# Antibody swaps against L-rhamnose mutarotase

A glutamate on a helix of the target, L-rhamnose mutarotase, stood out in this site: the starting antibody Fv met it with two arginines and a phenylalanine. All structures and outcomes described here were predicted by computation, and none was measured.

Target sequence: MRVALHTKVRADRVAEYEAAHREVPAELTAAIRAAGASSWTIWRSGTDLFHVLECEDYARLLAELEQLPVNVAWQARMAESLDVVHDYSGAGADAGLPLVWELP

Starting Fv: VH: QVQLVQSGAEVKKPGASVKVSCKGSGYDFFAYFVHWVRQAPGQRLEWIGEIFPYFKLTKYNQKFKGRVTLTVDISASTAYMELSSLRSEDTAVYYCARRNYRKPRALDIWGQGTLVTVSS VL: DVVMTQSPLSLPVTPGEPASISCRSSQSLQSSNGKNYLNWYLQKPGQSPQLLIYGASNRASGVPDRFSGSGSGTDFTLKISRVEAEDVGVYYCMQSYYDTPTFGQGTKVEIK

Predicted starting complex, target first:
């Protein structure tokens, strides 16, 4: 399934946010794949961040990552740069952007 | 119960080093910034630096850069601050504090403080 | 570094009366999303600092509702609606927006 997300970075932390994502921990990327994600792309327009990810089951992905120490630490670090964070908890399973149209 | 417990008071001579410990309990130590702040007698609070335990990311107040080293032992849930080349002006109470990432950059839990006295 | 300036530096109060403490920053503490990175701490005699207010206006857990924070940008105020004996101590504002957090001089509140 494909999920789209919207988050926001602080205007004065854009460079820090991008630098951190050039060195995402291998332990975290391995955990994301093990939780069933096949891709996860982040696009930026100004302070707006748009995520597109493909996964087997988004609710299960969130549940597996929510309490994982490397993800907990990564989310705490990202909160230093983000103005609007996304809820990756069980309640966050409904927080994706609505699909408007898909090419058949 | 969430708390930070610091090591006991120290008396040092000029030129020596001191290492203060700060043990966190009741929370996920690895995922919260630990800040270090000092208060000399009659002076305002002064920020020394911070460390993020899981990634061991550090930042230092430039006033102390070169003399201060922040480290952690995650398995012991303990942060350390080492200050070298001590001077009489370094006499202060040294605090560790937890930064809560859910309360924008607030220091929500503080250690009891460690008095470091530097005298000849 | 960002300079934090408190006024007054000494505040003798009568119990049951209101108190007000001003904090001014040399630079804006407001993010593009409207958050203000201004915190208030109380250091009671012989104790470590305690968080009272975060984000300019949010009370920390366990802080009585007689404490309130307000302001934005560069000008902030801490108010105590009715001072109690347990409120004595030194009050500090702190900015946490910039890379080097800085504190105000402190305001000593004491019972007269």
């Amino acid at each position: 399934m494909r999920v789209a997300l919207h988050t926001k970075v602080r205007a004065d932390r854009v460079a820090e946010y991008e630098a951190a994502h050039r060195e995402v921990p291998a332990e975290l990327t391995a955990a994301i794949r093990a939780a069933g994600a096949s891709s996860w792309t982040i696009w930026r327009s100004g302070t707006d961040l748009f995520h597109v990810l493909e996964c087997e089951d988004y609710a299960r992905l969130l549940a597996e990552l929510e309490q994982l120490p490397v993800n907990v630490a990564w989310q705490a670090r990202m909160a230093e740069s983000l103005d609007v964070v996304h809820d990756y908890s069980g309640a966050g399973a409904d927080a994706g952007l609505p699909l408007v149209w898909e090419l058949p | 119960q969430v708390q930070l417990v610091q090591s006991g008071a120290e008396v040092k001579k000029p030129g020596a080093s001191v290492k203060v410990s700060c043990k966190g309990s009741g929370y996920d130590f690895f995922a919260y910034f630990v800040h270090w702040v000092r208060q000399a007698p009659g002076q305002r609070l002064e920020w020394i630096g911070e460390i993020f335990p899981y990634f061991k990311l550090t930042k230092y107040n430039q006033k102390f850069k070169g003399r201060v080293t922040l480290t952690v032992d995650i398995s012991a849930s303990t942060a350390y601050m080492e200050l070298s080349s001590l001077r009489s002006e370094d006499t202060a109470v040294y605090y560790c504090a937890r930064r809560n990432y859910r309360k924008p950059r607030a220091l929500d839990i503080w250690g009891q403080g460690t008095l470091v006295t530097v005298s000849s | 570094d960002v300079v934090m300036t408190q006024s007054p530096l000494s505040l003798p109060v009568t119990p049951g009366e209101p108190a007000s403490i001003s904090c001014r920053s040399s630079q804006s503490l407001q993010s593009s999303n409207g958050k203000n990175y201004l915190n208030w701490y109380l250091q009671k005699p012989g104790q470590s600092p305690q968080l009272l207010i975060y984000g300019a206006s949010n009370r920390a857990s366990g802080v009585p509702d007689r404490f309130s924070g307000s302001g934005s940008g560069t000008d902030f105020t801490l108010k105590i609606s009715r001072v109690e004996a347990e409120d004595v101590g030194v009050y500090y504002c702190m900015q946490s927006y910039y890379d080097t957090p800085t504190f105000g001089q402190g305001t000593k509140v004491e019972i007269k």

That glutamate was Glu80. Binder residues carry the prefix VH or VL, and unprefixed residues belong to the target. Numbering runs sequentially along each chain and follows no antibody scheme.

## Tryptophan in place of VH Tyr101, isoleucine in place of VL Tyr37

This mutant was predicted to bind more weakly than the starting design. VH Tyr101 had rested on Ala76 and Ala79, and VL Tyr37 on Arg10. Neither replacement could be placed reliably, so the loss could not be traced to either swap.

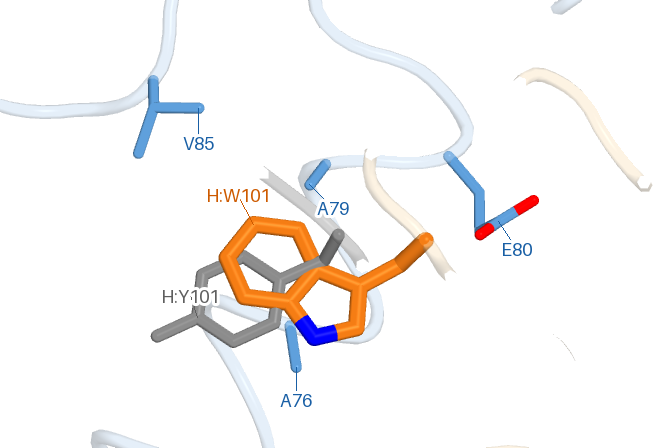
Tryptophan in place of VH Tyr101 near Ala76, Ala79 and Glu80, with the old side chain gray, the new one orange and target residues blue. In every panel, a dashed line is a polar contact in that particular model; the discussion ignores those that don't recur across predictions.

## Aspartate in place of VL Tyr97

The swap was predicted to weaken binding. VL Tyr97 had lain against Arg10 and Asp12, hydrogen-bonding to Asp12 and, through its backbone, to Arg10 and Arg13. The aspartate's position was uncertain, but losing the ring and bringing a negative charge near Asp12 were both plausible costs.

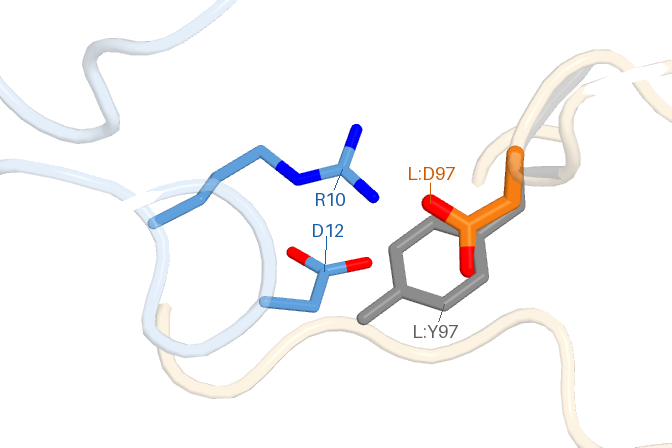
Aspartate in place of VL Tyr97, overlaid on the earlier pose beside Arg10 and Asp12.

## Isoleucine in place of VH Tyr101, glutamate in place of VH Arg105

Predicted affinity was lower than for the starting design. VH Arg105, although close to the positive Arg10 and Arg13, had formed a salt bridge with Glu80 and hydrogen-bonded to its backbone. Reversing the charge may have turned that attraction into repulsion. However, the mutant had no dependable pose, and it also lacked the ring that had covered Ala76 and Ala79.

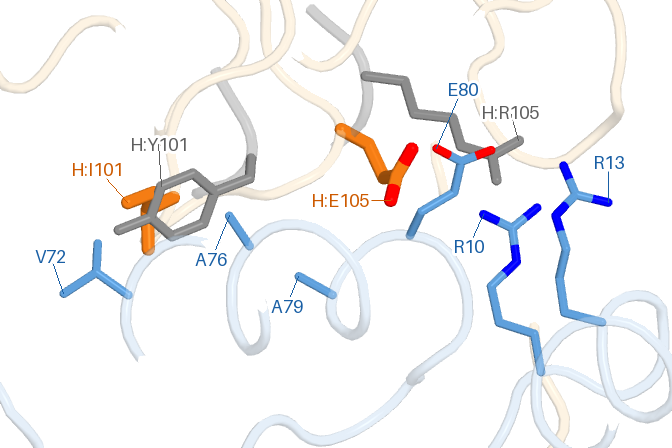
Isoleucine in place of VH Tyr101 and glutamate in place of VH Arg105, with Arg10, Arg13, Ala76 and Glu80.

## Phenylalanine in place of VL Tyr97

Removing this hydroxyl was predicted to strengthen binding, and the mutant became the best design so far. Phenylalanine kept the packing and backbone hydrogen bond with Arg10, while the Asp12 contacts and, in this structure, the Arg13 bond disappeared. Together with the aspartate result, this suggested that a ring against Arg10 mattered more than a polar link to Asp12.

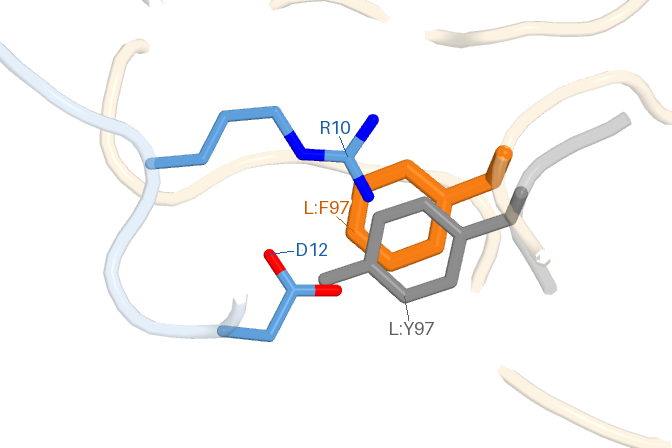
Phenylalanine in place of VL Tyr97, beside Arg10 and Asp12.

## Aspartate in place of VL Ser32

This swap was predicted to boost binding further and was kept. The serine had hydrogen-bonded to Asp83, whereas the aspartate only grazed Ala11, Thr47 and Asp83. The benefit may have been indirect: VH Lys59 gained a salt bridge with Glu16, and VL Asn33 a hydrogen bond to Asp83.

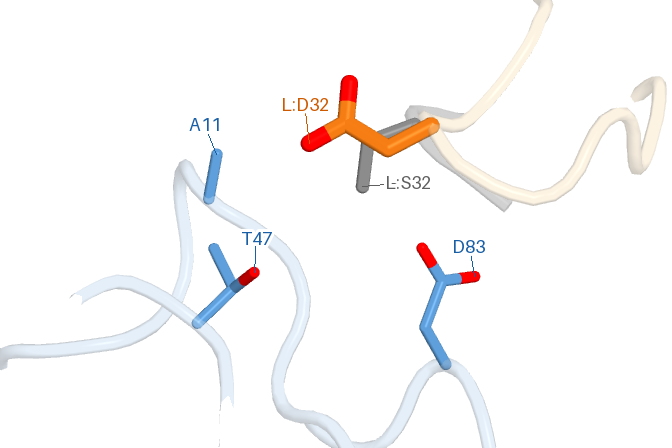
Aspartate in place of VL Ser32, with Ala11, Thr47 and Asp83.

## Serine in place of VL Asn33

Predicted affinity was higher again, so the serine was carried forward. The asparagine had touched Asp83 and Val84 and hydrogen-bonded to Asp83. Serine gave up the packing but bonded to Asp83 through both side chain and backbone, perhaps because its smaller size let the loop settle closer.

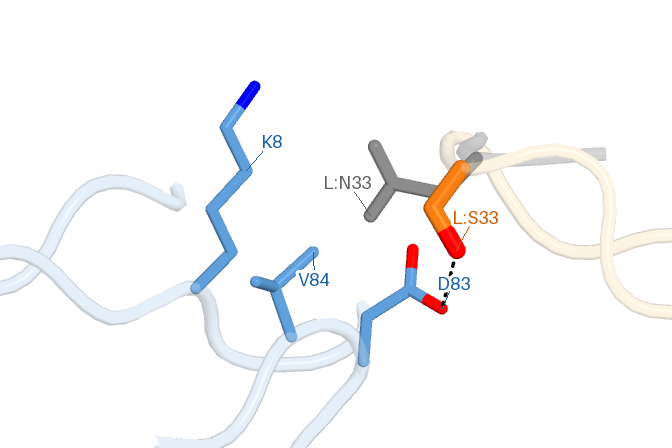
Serine in place of VL Asn33, near Lys8, Asp83 and Val84.

## Tyrosine in place of VH Phe33

Predicted affinity was essentially unchanged, and phenylalanine stayed. Either ring leaned on Glu80, and the added hydroxyl found no new partner on the target.

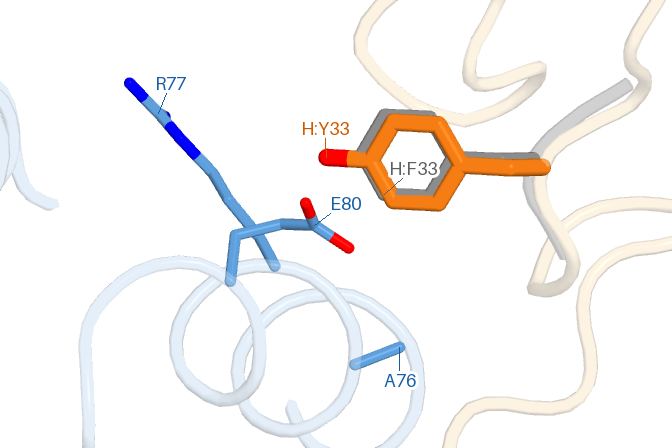
Tyrosine in place of VH Phe33, with Ala76, Arg77 and Glu80.

## Leucine in place of VH Phe55, histidine in place of VL Ser31

The pair was predicted to diminish binding sharply. VH Phe55 had nestled among Pro25, Ala73, Trp74 and Arg77, while VL Ser31 had hydrogen-bonded to Asp83. Either interaction could have suffered, but neither new residue was positioned with confidence and their effects could not be separated.

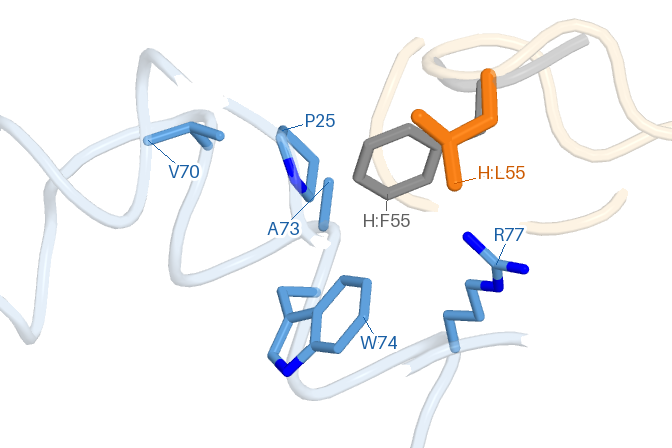
Leucine in place of VH Phe55, overlaid on the earlier pose with Pro25, Ala73, Trp74 and Arg77.

## Leucines in place of VH Phe30 and VH Ala31

This mutant was predicted to bind about as tightly as the best design so far and was set aside. VH Phe30 had covered Pro69, Val72 and Ala73, but its replacement made no lasting contact. VH Leu31 pressed on Val72 and Ala73, which the alanine had only brushed, and VH Tyr101 also reached Val72. The lost and gained nonpolar contacts seemed to cancel.

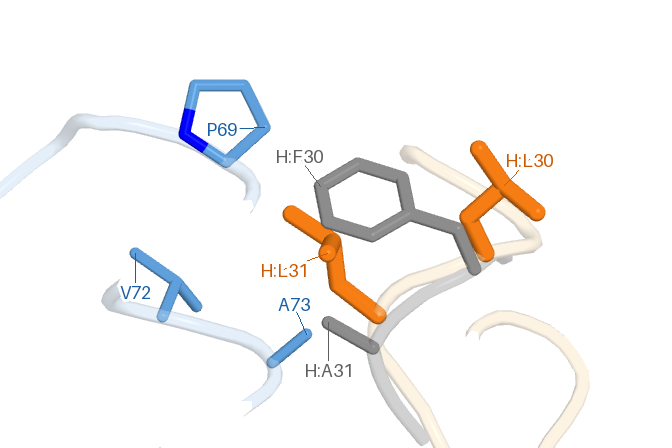
Leucines in place of VH Phe30 and VH Ala31, near Pro69, Val72 and Ala73.

## Phenylalanine in place of VH Leu57

The larger side chain was predicted to weaken binding. Leucine had lain against Arg77, whereas phenylalanine found no stable contact with the target. The rigid ring may have fitted poorly beside the arginine's aliphatic stem.

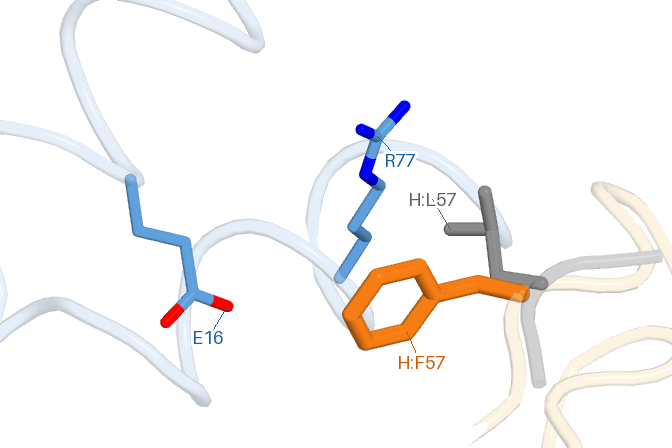
Phenylalanine in place of VH Leu57, with Glu16 and Arg77.

## Tyrosine in place of VH Phe30, proline in place of VH Ala31

Together these swaps were predicted to strengthen binding, and both joined the best design so far. Tyrosine preserved the ring's contacts with Pro69, Val72 and Ala73, and proline turned a glancing touch on Val72 into packing. VH Tyr54 lost its hydrogen bond to Glu27. Adding contact while keeping the ring, or stiffening the loop, might have explained the gain, but neither swap was tried alone.

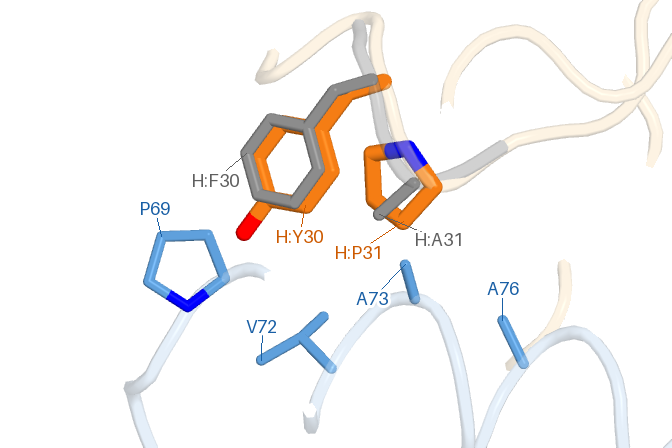
Tyrosine in place of VH Phe30 and proline in place of VH Ala31, with Pro69, Val72, Ala73 and Ala76.

## Threonine in place of VL Ser31

The swap left predicted affinity about level and was not kept. Threonine retained the hydrogen bond to Asp83 and added packing against Arg10 and Asp83. The shared hydroxyl appeared to be enough, with little gained from the extra methyl group.

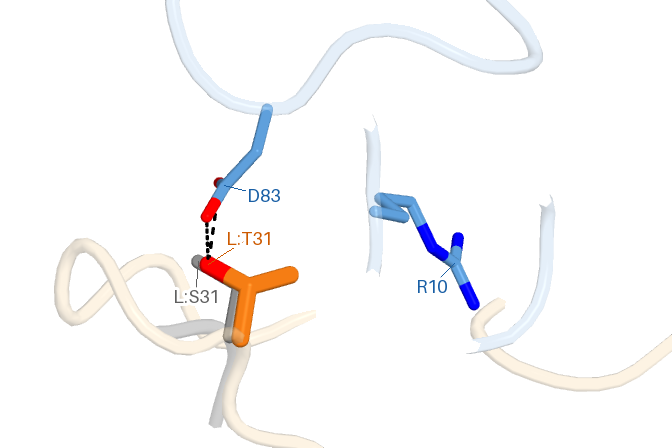
Threonine in place of VL Ser31, beside Arg10 and Asp83.

## Tryptophan in place of VH Phe52

Predicted affinity was far lower. Phenylalanine had sat on Ala73 and Ala76, but tryptophan lay against Glu80 instead. VH Tyr30 lost Val72 and Ala73, and VH Tyr54 lost Pro69, although VH Pro31 picked up Pro69 and Ala73 and VH Phe33 reached Ala76. This reshuffling suggested that the double ring was too bulky where the antibody closely approached the helix's alanines.

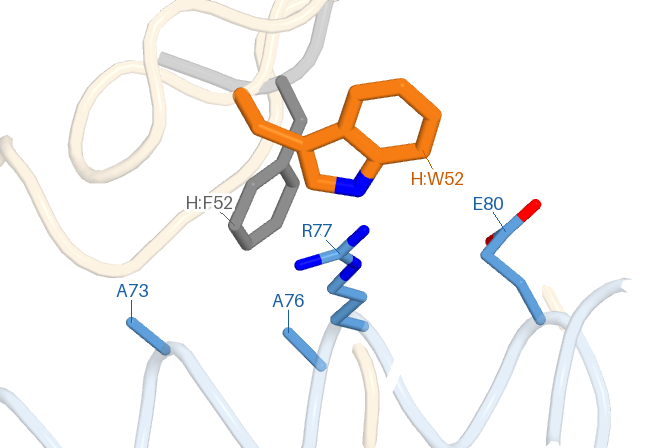
Tryptophan in place of VH Phe52, with Ala73, Ala76, Arg77 and Glu80.

## Proline in place of VH Phe55, tryptophan in place of VL Phe97

This mutant was predicted to bind much more weakly. Proline kept only Arg77, leaving Pro25, Ala73 and Trp74, while VH Tyr30 lost Val72 and VH Tyr54 lost Pro69 and Val70. Tryptophan retained the Arg10 contacts but lacked the backbone bond to Arg13. The lost packing pointed toward the proline, though the pairing left each swap's share unknown.

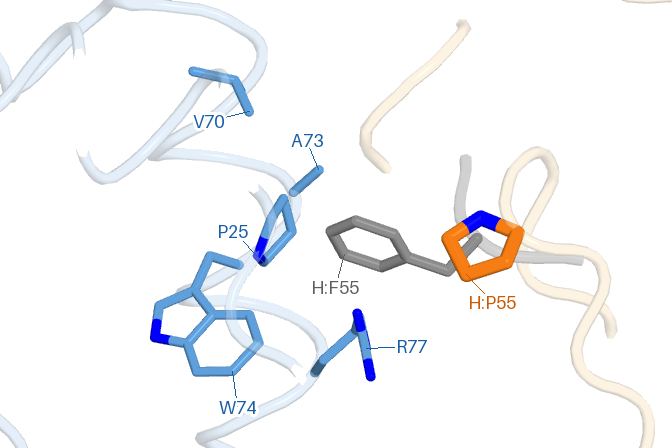
Proline in place of VH Phe55, near Pro25, Val70, Ala73, Trp74 and Arg77.

## Isoleucine in place of VH Phe55

On its own, this swap was predicted to diminish binding. Of the phenylalanine's partners, isoleucine reached only Arg77, which also lost touch with VH Leu57 and met VH Phe52. Hydrophobicity alone was apparently insufficient. A broad ring seemed necessary to reach Pro25 and Trp74, consistent with the mutants containing leucine or proline here.

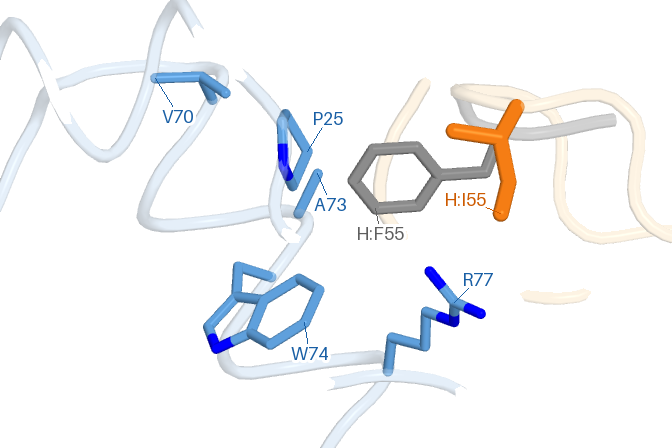
Isoleucine in place of VH Phe55, with Pro25, Ala73, Trp74 and Arg77.

## Glycine in place of VH Tyr54

Removing the side chain was predicted to weaken binding greatly. Tyrosine had spanned Pro69, Val70 and Ala73, whereas glycine scarcely reached Ala73, and VH Tyr30 slipped off Val72. The likely cost was uncovering a nonpolar patch, possibly compounded by a more flexible loop.

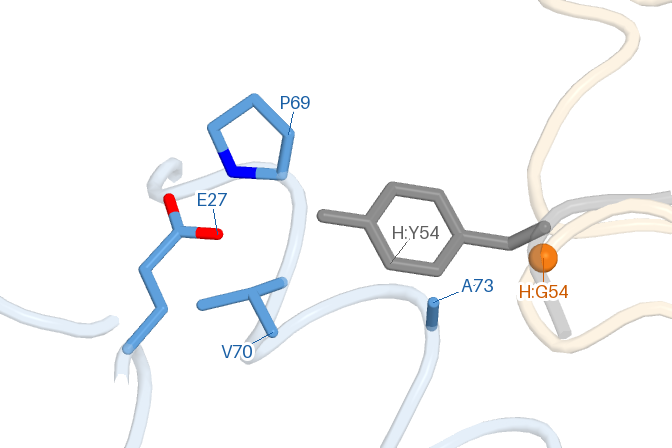
Glycine in place of VH Tyr54, with Glu27, Pro69, Val70 and Ala73.

## The resulting design

The overall best design combined VH Tyr30, VH Pro31, VL Asp32, VL Ser33 and VL Phe97. It was predicted to bind far more tightly than the starting Fv, and its interface was modelled with confidence.

Final Fv: VH: QVQLVQSGAEVKKPGASVKVSCKGSGYDFYPYFVHWVRQAPGQRLEWIGEIFPYFKLTKYNQKFKGRVTLTVDISASTAYMELSSLRSEDTAVYYCARRNYRKPRALDIWGQGTLVTVSS VL: DVVMTQSPLSLPVTPGEPASISCRSSQSLQSDSGKNYLNWYLQKPGQSPQLLIYGASNRASGVPDRFSGSGSGTDFTLKISRVEAEDVGVYYCMQSFYDTPTFGQGTKVEIK

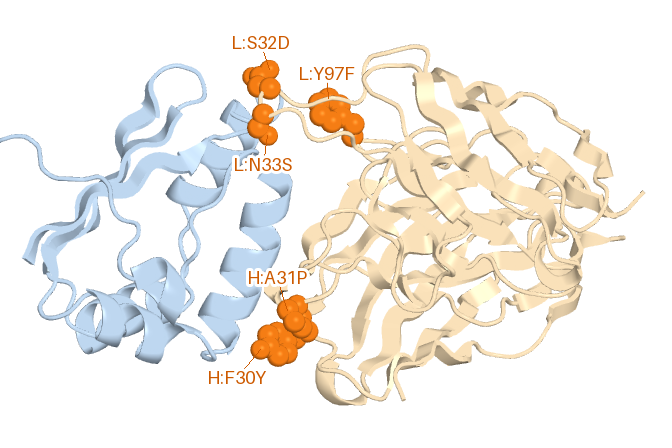
The whole final complex, with the target pale blue, the binder pale orange and side chains that differ from the start as orange spheres.

## What this target wanted from a binder

The predictions favored aromatic rings over the largely nonpolar helical surface from Pro69 to Arg77. VH Phe52, VH Tyr54 and VH Phe55 formed the core, flanked by VH Leu57 and the pairing of VH Tyr30 with VH Pro31. At Glu80, the favored design kept salt bridges from VH Arg99 and VH Arg105, and either phenylalanine or tyrosine served at VH position 33.

On the target's loops, the predictions preferred VL Phe97 against Arg10 and small hydrogen-bonding residues around Asp83: serine at VL position 33, and serine or threonine at VL position 31. Between them, VL Asp32 was favored, though it ultimately bonded to Asp83 only through its backbone. Salt bridges from VL Asp99 to Arg13 and VH Lys59 to Glu16 were present but untested.

The changes to avoid, as predicted, were removing the rings at VH positions 54 and 55 or VL position 97, and adding bulk at VH positions 52 and 57. Charge reversal at VH Arg105 also looked unfavorable, although it was tried only alongside another swap.